An aspartate in a loop of the target, an acetyltransferase from Alphaproteobacteria, stood out at the binding site, where it met the starting 64-residue minibinder through both hydrogen bonding and charge pairing.

Target sequence: MITYRDAIPTDAAGMSRVLQDIITLTGRQRASDEAFCLRSYIENPANVKCTVAVDEAGQVMGFQSLTIAGPDNAYGTPEGWGSIGTHVSPAAHGRGIGRTLFQHTRAAAEGAGVEQIDASIGADNPEGQGYYGAIGFATWREANGRVQKVFRIAK

Starting binder: MTDDEIEALADRIMDRIERDDREYVKEYGDEDPPPGARVHPISPRERAFLRRALLRKLRAARDA

Predicted starting complex, target first:
Amino acid sequence: MITYRDAIPTDAAGMSRVLQDIITLTGRQRASDEAFCLRSYIENPANVKCTVAVDEAGQVMGFQSLTIAGPDNAYGTPEGWGSIGTHVSPAAHGRGIGRTLFQHTRAAAEGAGVEQIDASIGADNPEGQGYYGAIGFATWREANGRVQKVFRIAK
Amino acid sequence: MTDDEIEALADRIMDRIERDDREYVKEYGDEDPPPGARVHPISPRERAFLRRALLRKLRAARDA
């Protein structure tokens, strides 16, 4: 049984393990340490929602963050759009976790009045590109080794 | 809490966030940082944005 709930500070270690397991599997390097997770996904004032998927033992199986993009952000996401990140443990693939995480994130985006959600995905990450395409994101920009896809929330 | 107290709290929180960000950037500043890491300090525009977001949350919590 998988439980979906808001992330809390003690989840930062589990989030870090998920990111590190993805790095080990894929070789795609990225920030993954516990302090980064706490700062970026939990303590970030721009957070709208961060949902964790946890198993019966309380182990983090995946998570999805939604923040509001500010000026001078690293990806060139238009200010005021949602900025999404999705991370599912390789051991938990094929269980619909990413799709269920997005149900929670979309609901939070709607409640916060967010009209566009941007996903910035490495050009070397076809699995991520496929995931966002499958849940309704469409490419709006390709630059600097990244593919950016937008989900438009109907008003 | 008064409006002045809310703003003072927000400034203390922003100072902590900015300090932690500077220490994180220093840790990686002379090496190839991991992709996705913040590789520069929070800009004045970013600080102003985050402070406004923080104030909205603090005021909502007070008024709830």
């Amino acid at each position: 049984m998988i439980t979906y709930r808001d992330a809390i500070p003690t989840d930062a270690a589990g989030m870090s393990r998920v990111l590190q397991d993805i790095i080990t599997l894929t070789g795609r390097q990225r920030a993954s340490d516990e302090a980064f997770c706490l700062r970026s996904y939990i303590e970030n004032p721009a957070n709208v929602k961060c949902t964790v998927a946890v198993d019966e033992a309380g182990q983090v199986m995946g998570f999805q963050s939604l923040t509001i993009a500010g000026p001078d952000n690293a990806y060139g996401t238009p200010e005021g759009w949602g900025s999404i990140g999705t991370h599912v443990s390789p051991a938990a693939h094929g269980r619909g976790i990413g799709r269920t995480l997005f149900q929670h994130t979309r609901a939070a985006a709607e409640g916060a009045g967010v009209e566009q959600i941007d996903a910035s995905i490495g050009a070397d990450n076809p699995e991520g590109q496929g995931y966002y395409g499958a849940i309704g994101f469409a490419t709006w920009r390709e630059a600097n080794g990244r593919v950016q896809k937008v989900f438009r929330i109907a008003k | 809490m008064t409006d002045d107290e809310i703003e003072a709290l927000a400034d203390r929180i922003m100072d902590r966030i900015e300090r932690d960000d500077r220490e994180y950037v220093k840790e990686y500043g002379d090496e190839d940082p991991p992709p996705g890491a913040r590789v520069h300090p929070i800009s004045p525009r970013e600080r102003a944005f985050l402070r406004r977001a923080l104030l909205r949350k603090l005021r909502a919590a007070r008024d709830a």

All structures and binding effects described here were computed, not measured. Each step mutated the binder, starting from the best design so far, and mutations were carried forward only where stated.

The first step put leucine in place of Arg45 and aspartate in place of Glu46, which respectively formed a salt bridge with and packed against that aspartate, target Asp72. Predicted engagement faded. No reliable pose emerged, but losing the charge pair was a plausible cause.

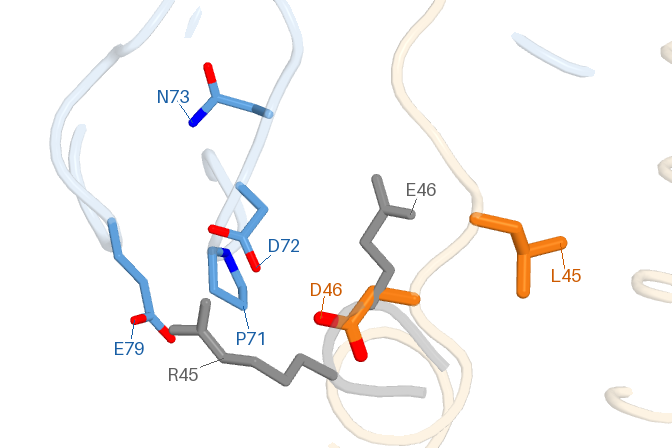
Binder Leu45 and Asp46 near target Pro71 and Asp72, with old side chains gray, new ones orange and target residues blue. The close-ups each come from a single predicted structure, whose polar contacts are dashed; the text follows the consensus of the predictions, so the two can differ.

Histidine then replaced Tyr28, which grazed target Asp33, and valine replaced Phe49, which lay across target Ile68 to Pro71. This binder was predicted to be far weaker. It could not be placed confidently; valine may have been too small to cover the phenylalanine's patch.

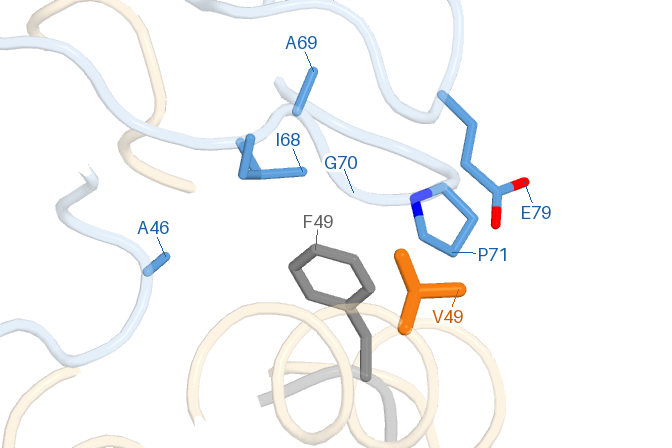
Valine in place of Phe49, near target Ile68 to Pro71.

Next came arginine in place of Glu27, which had no steady contact, and isoleucine in place of Ala37, which brushed target Ala31. The modelled complex appeared more stable, and both were kept. Arg27 formed a salt bridge with target Asp33, while Ile37 only skimmed target Ala74 and Tyr75. Complementing the acidic residue may have helped.

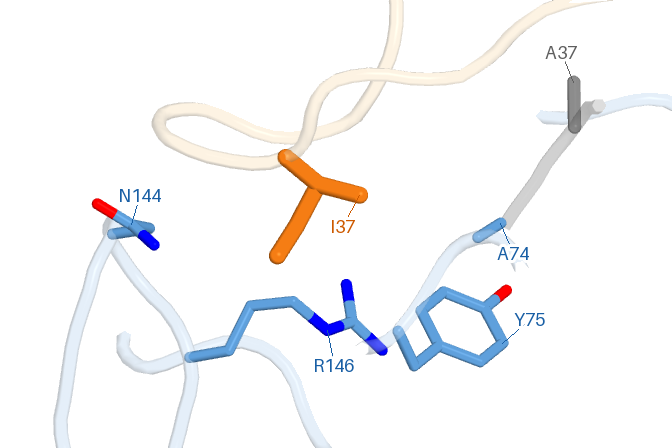
Isoleucine in place of Ala37, overlaid near target Ala74 and Tyr75.

Tyrosine replaced both Pro35 and Ala53, and phenylalanine replaced Arg45. The originals respectively grazed target Arg146, rested on target Pro45 and paired with target Asp72. The computed verdict was strongly detrimental. No dependable pose resulted, though a less rigid loop, a lost charge or crowding could each have contributed.

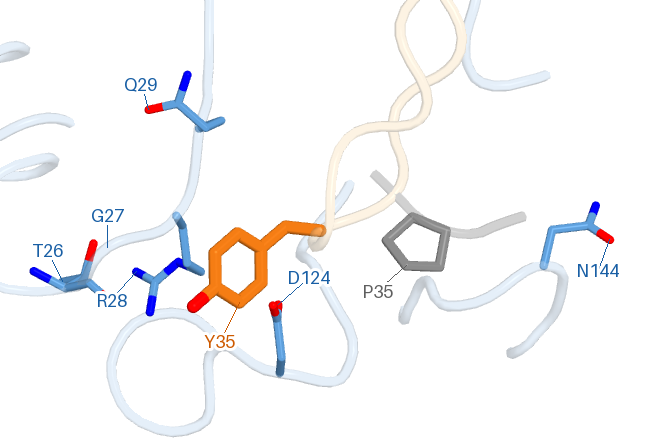
Tyrosine in place of Pro35, laid onto the earlier pose near target Arg28 and Gln29.

Glycine went in place of Asp21, a salt-bridge partner of target Arg39, and phenylalanine in place of Glu46, which touched target Asp72. The variant was predicted to bind about equally well and was not kept. In a shifted pose, Phe46 met target Gly70 and binder Asp20 took over the bridge, perhaps offsetting its loss.

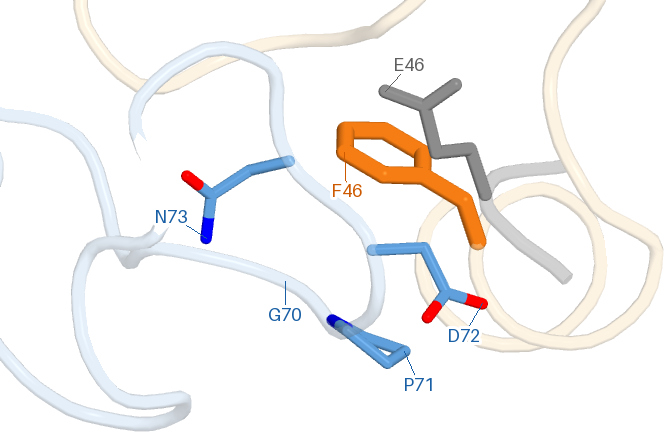
Phenylalanine in place of Glu46, near target Gly70 to Asn73.

Leucine replaced Glu31 and aspartate replaced Val39, both loop residues without steady contacts. The pair was a predicted improvement and was retained. Leu31 packed against target Gln29, and binder Tyr28 and Arg38 reached target Arg30 and Ala74, respectively. Asp39 stayed free, so the gain possibly reflected closer packing elsewhere along the loop.

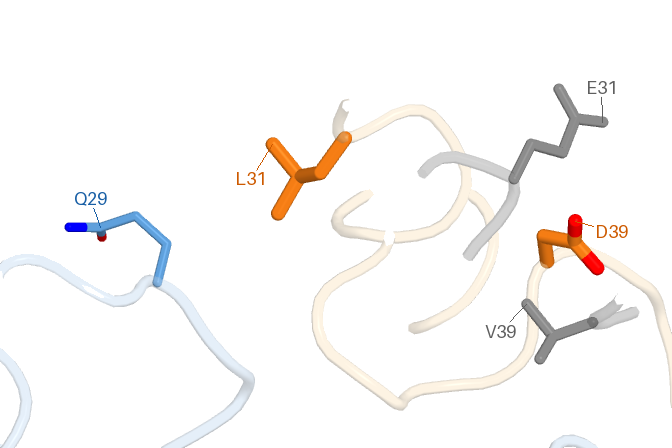
Binder Leu31 and Asp39 overlaid with their predecessors, with target Gln29.

The next step put histidine in place of Asp21, tyrosine in place of Arg38 and aspartate in place of Glu46. Arg38 had rested on target Ala74, while the acids only brushed target Arg39 and the Asp72 loop. Predicted engagement intensified, and all three were kept. His21 made no steady contact, Tyr38 met target Asn73, and Asp46 hydrogen-bonded to the backbone of target Asp72 despite their like charges. Binder Asp32 also paired with target Arg146, and the binder's Pro33 backbone bonded to target Tyr75. These gains apparently outweighed the hydrogen bonds lost by binder Tyr24.

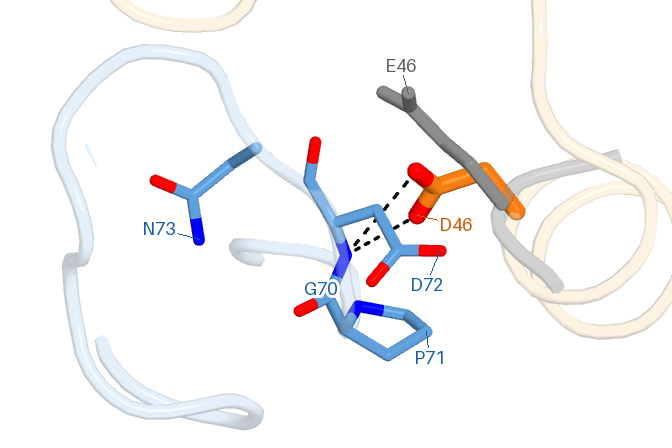
Aspartate in place of Glu46, near target Pro71 and Asp72.

Glutamate replaced Arg16, leucine Ile17, aspartate Pro34 and alanine Ile37. The originals had contacted target Glu43, Pro45, Arg30 and Phe36, respectively, the first through a salt bridge. A weaker binder was predicted. Leu17 still packed, but the other three made only glancing contact, and the bridge to target Arg146 disappeared, suggesting a loosened binder loop.

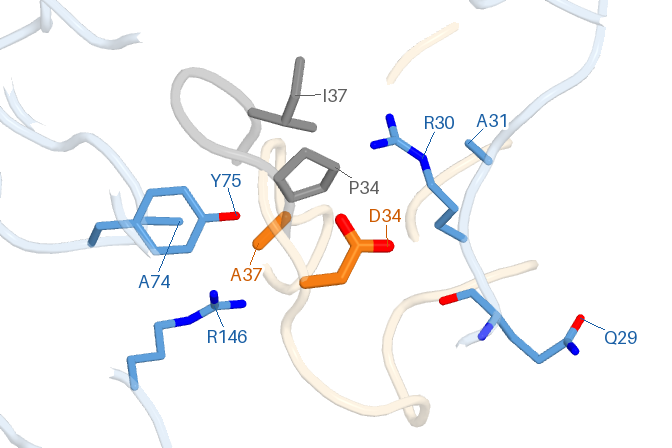
Binder Asp34 and Ala37 overlaid with their predecessors, near target Arg30, Tyr75 and Arg146.

Tyrosine went in place of Ile37, which lay against target Phe36, and leucine in place of Tyr38, which lay against target Asn73. The modelled complex appeared less stable. Tyr37 reached target Ser40 as well as Phe36, whereas Leu38 hardly met the target, so losing the ring at position 38 may have outweighed the added packing.

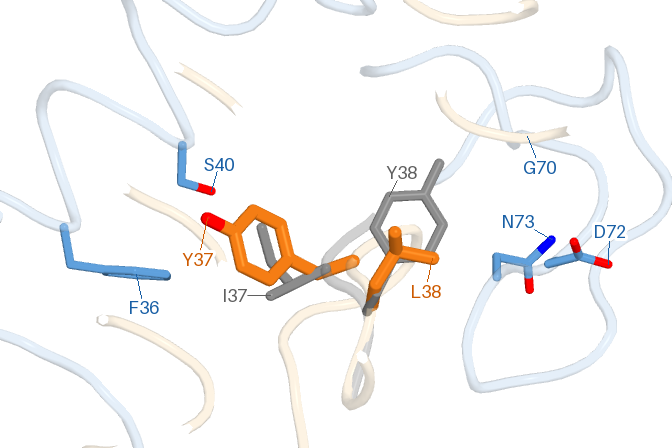
Binder Tyr37 and Leu38 near target Phe36, Ser40 and Asn73.

Glutamate replaced Tyr28, phenylalanine Ile37, lysine Ser43 and tyrosine Phe49. Their respective target partners had been Ala31, Phe36, Asp72 and the stretch from Ile68 to Pro71. The computed effect was severely detrimental. Without a credible pose, the cause could not be assigned.

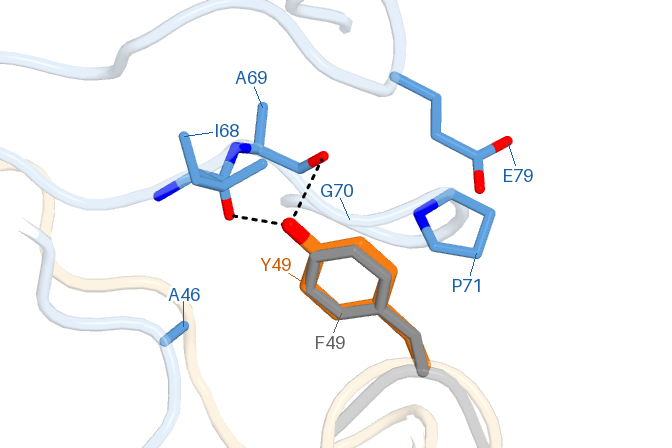
Tyrosine in place of Phe49, near target Ile68 to Pro71.

Tyrosine went in place of Ile17, which touched target Pro45, and threonine in place of Asp46, which bonded to target Asp72. Phenylalanine also replaced Leu50 and methionine Arg52, both at the interface's fringe. Predicted binding was worse than for the best design so far. Tyr17 kept its contact and Phe50 met target Ala46 and Gly70, but Thr46 lacked the backbone hydrogen bond and the binder loop shed packing, either of which might have mattered.

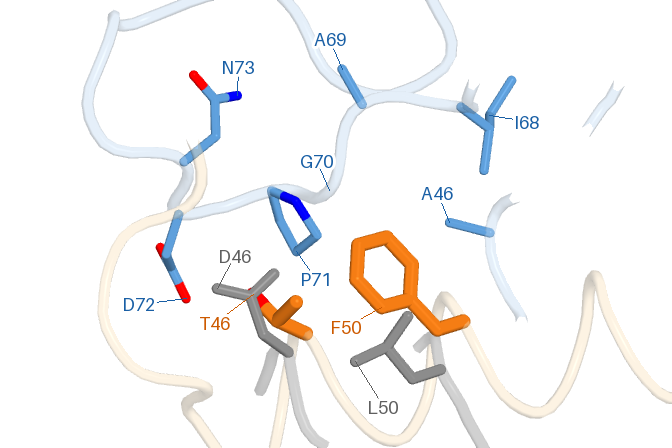
Binder Thr46 and Phe50 near target Ala46, Gly70 and Pro71.

Threonine replaced Leu31, which rested on target Gln29, and tyrosine replaced both Asp32, the partner of target Arg146, and Leu50, which skimmed target Asn44 to Ala46. This was a large predicted setback. Thr31 held its contact and Tyr50 packed against target Ala46, but Tyr32 found no partner and neighbouring binder prolines lost contacts, suggesting that the salt bridge had anchored the loop.

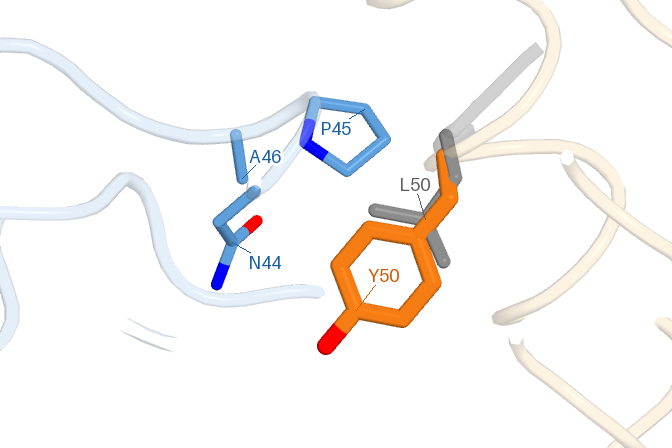
Tyrosine in place of Leu50, near target Asn44 to Ala46.

Methionine went in place of Pro35, serine in place of Gly36 and lysine in place of His40. Pro35 had packed against target Ile84, Gly36 had made only slight contact, and His40 had bonded to the backbone of target Asp72. Predicted engagement weakened. Met35 lay on target Arg30 and Ala31 instead, and the bridge to target Arg146 broke, perhaps because proline and glycine had set the loop's shape.

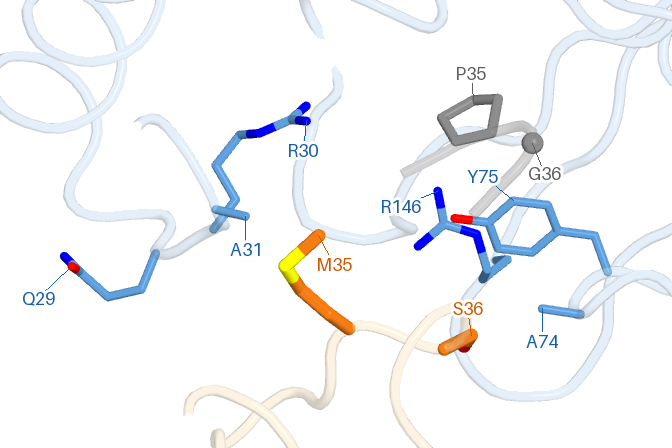
Binder Met35 and Ser36 overlaid with their predecessors, near target Arg30, Ala31 and Tyr75.

Glutamate replaced Arg16, lysine His40, leucine Ala53 and alanine Arg56. The first three originals had contacted target Glu43, Asp72 and Pro45, respectively; Arg56 had no steady partner. A stronger binder was predicted, and all four were kept. Leu53 packed against target Ala46, the other three made little or no contact, and binder Tyr38 and Asp39 gained packing on target Asp72 and Ala74. The larger hydrophobic side chain plausibly helped, though it was never tested alone.

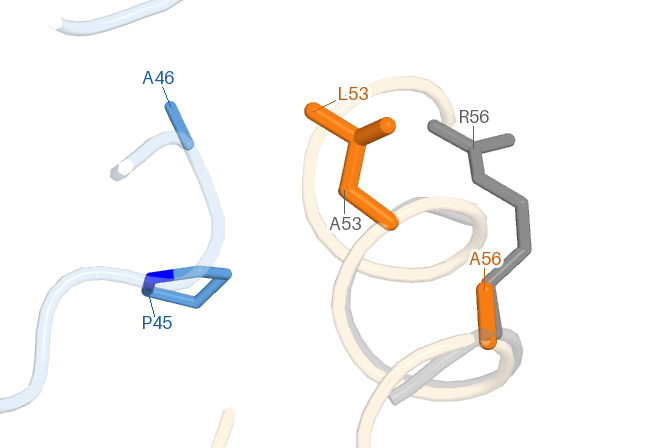
Binder Leu53 and Ala56 with target Pro45 and Ala46.

Phenylalanine replaced Leu31, serine replaced Asp32, and alanine replaced both Ser43 and Phe49. The originals had held target Gln29, Arg146, Asp72 and the patch around Gly70, respectively. The modelled complex appeared far less stable. Its pose was uncertain, possibly because several anchors were removed at once.

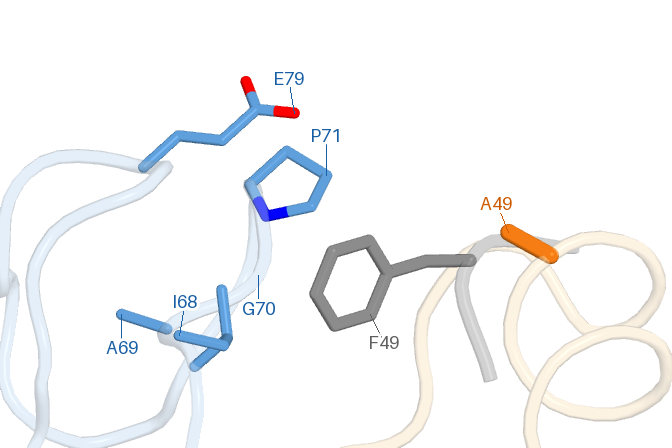
Alanine in place of Phe49, near target Ile68 to Pro71 and Glu79.

Tyrosine went in place of Ile17, which touched target Arg39 and Pro45, and glycine in place of Tyr24, which covered target Ala31 and Phe36. The computed verdict was strongly unfavorable. Tyr17 preserved its contacts, but Gly24 lost the ring's packing and the bridge to target Arg146 vanished. Glycine may also have destabilized the first helix.

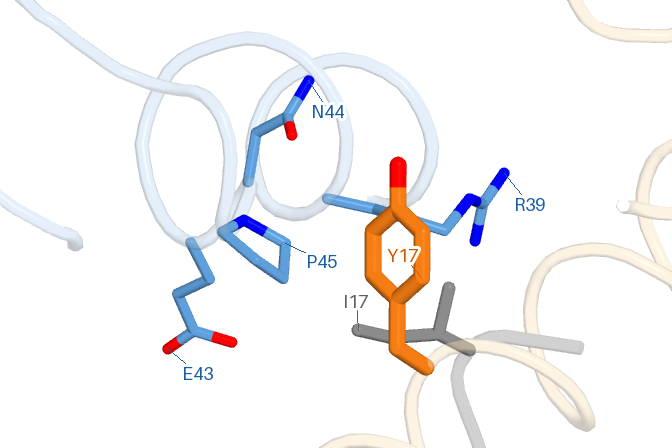
Tyrosine in place of Ile17, near target Arg39 and Pro45.

Glutamate replaced Asp32, lysine Ser43, asparagine Leu50 and methionine Leu54. Asp32 and Ser43 had bonded to target Arg146 and Asp72, while Leu50 brushed target Pro45 and Leu54 rested on it. The variant was predicted to bind far worse. No trustworthy pose was available to explain why, although lysine seemed a poor mimic of serine's short hydrogen-bonding side chain.

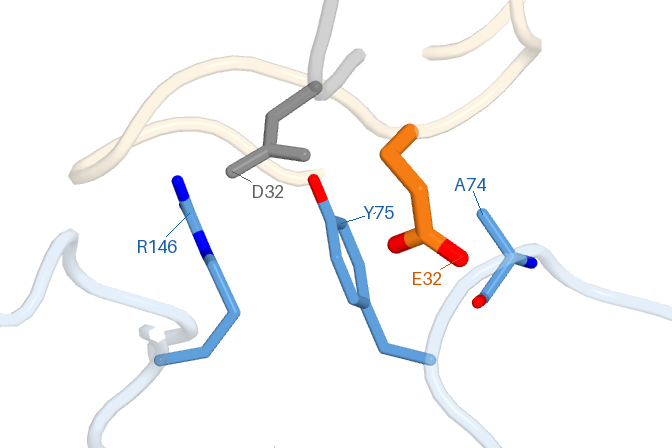
Glutamate in place of Asp32, laid onto the earlier pose near target Tyr75 and Arg146.

Tyrosine went in place of Phe49, which covered target Ile68 to Pro71 and Glu79, and alanine in place of Leu54, which lay on target Pro45. The pair was a major predicted setback. Tyr49 hydrogen-bonded to the backbone of target Ile68 and Ala54 kept its contact, but the pose shifted and bonds to target Arg146 and Tyr75 were lost. Accommodating the hydroxyl, or the smaller alanine, may have displaced the binder.

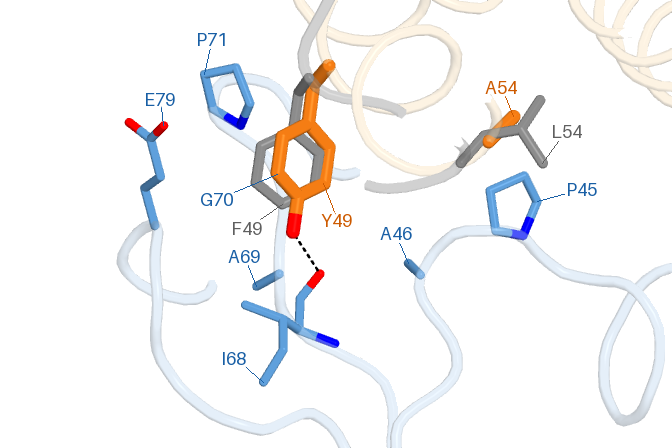
Binder Tyr49 and Ala54 near target Pro45 and Ile68 to Pro71.

The overall best design came from the step that introduced Glu16, Lys40, Leu53 and Ala56, and it also carried His21, Arg27, Leu31, Ile37, Tyr38, Asp39 and Asp46. It was predicted to bind far better than the starting binder, through a confidently modelled interface.

Final binder: MTDDEIEALADRIMDEIERDHREYVKRYGDLDPPPGIYDKPISPRDRAFLRRLLLAKLRAARDA

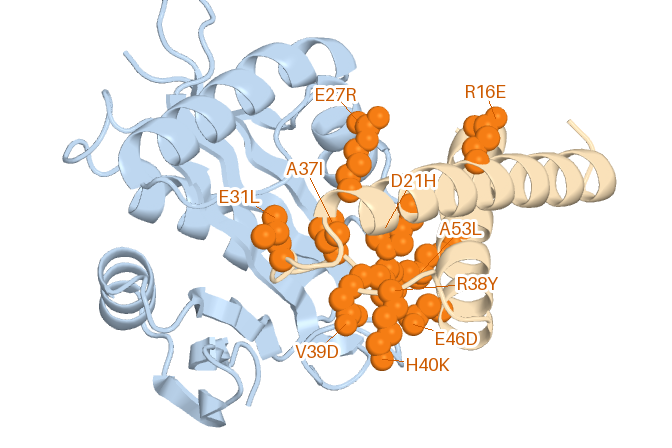
The final complex, with the target pale blue, the binder pale orange and mutated side chains as orange spheres.

On the binder's second helix, the predictions favored phenylalanine at 49 over target Ile68 to Pro71, leucines at 53 and 54 against target Ala46 and Pro45, and polar Ser43, Arg45 and Asp46 around target Asp72. On the first helix, they favored aliphatic Ile17 on target Pro45, acidic Asp20 beside target Arg39, and aromatic Tyr24 and Tyr28 near target Ala31. The binder's loop fared best with Asp32 paired to target Arg146, prolines at 33 to 35, and Leu31, Ile37 and Tyr38 packed against target Gln29, Phe36 and Asn73. Because mutations always came in groups, these preferences remained inferences. The predictions disfavored variants that replaced binder Phe49, even with tyrosine, removed Ser43, Arg45, Asp32 or Tyr24, or substituted the loop's prolines.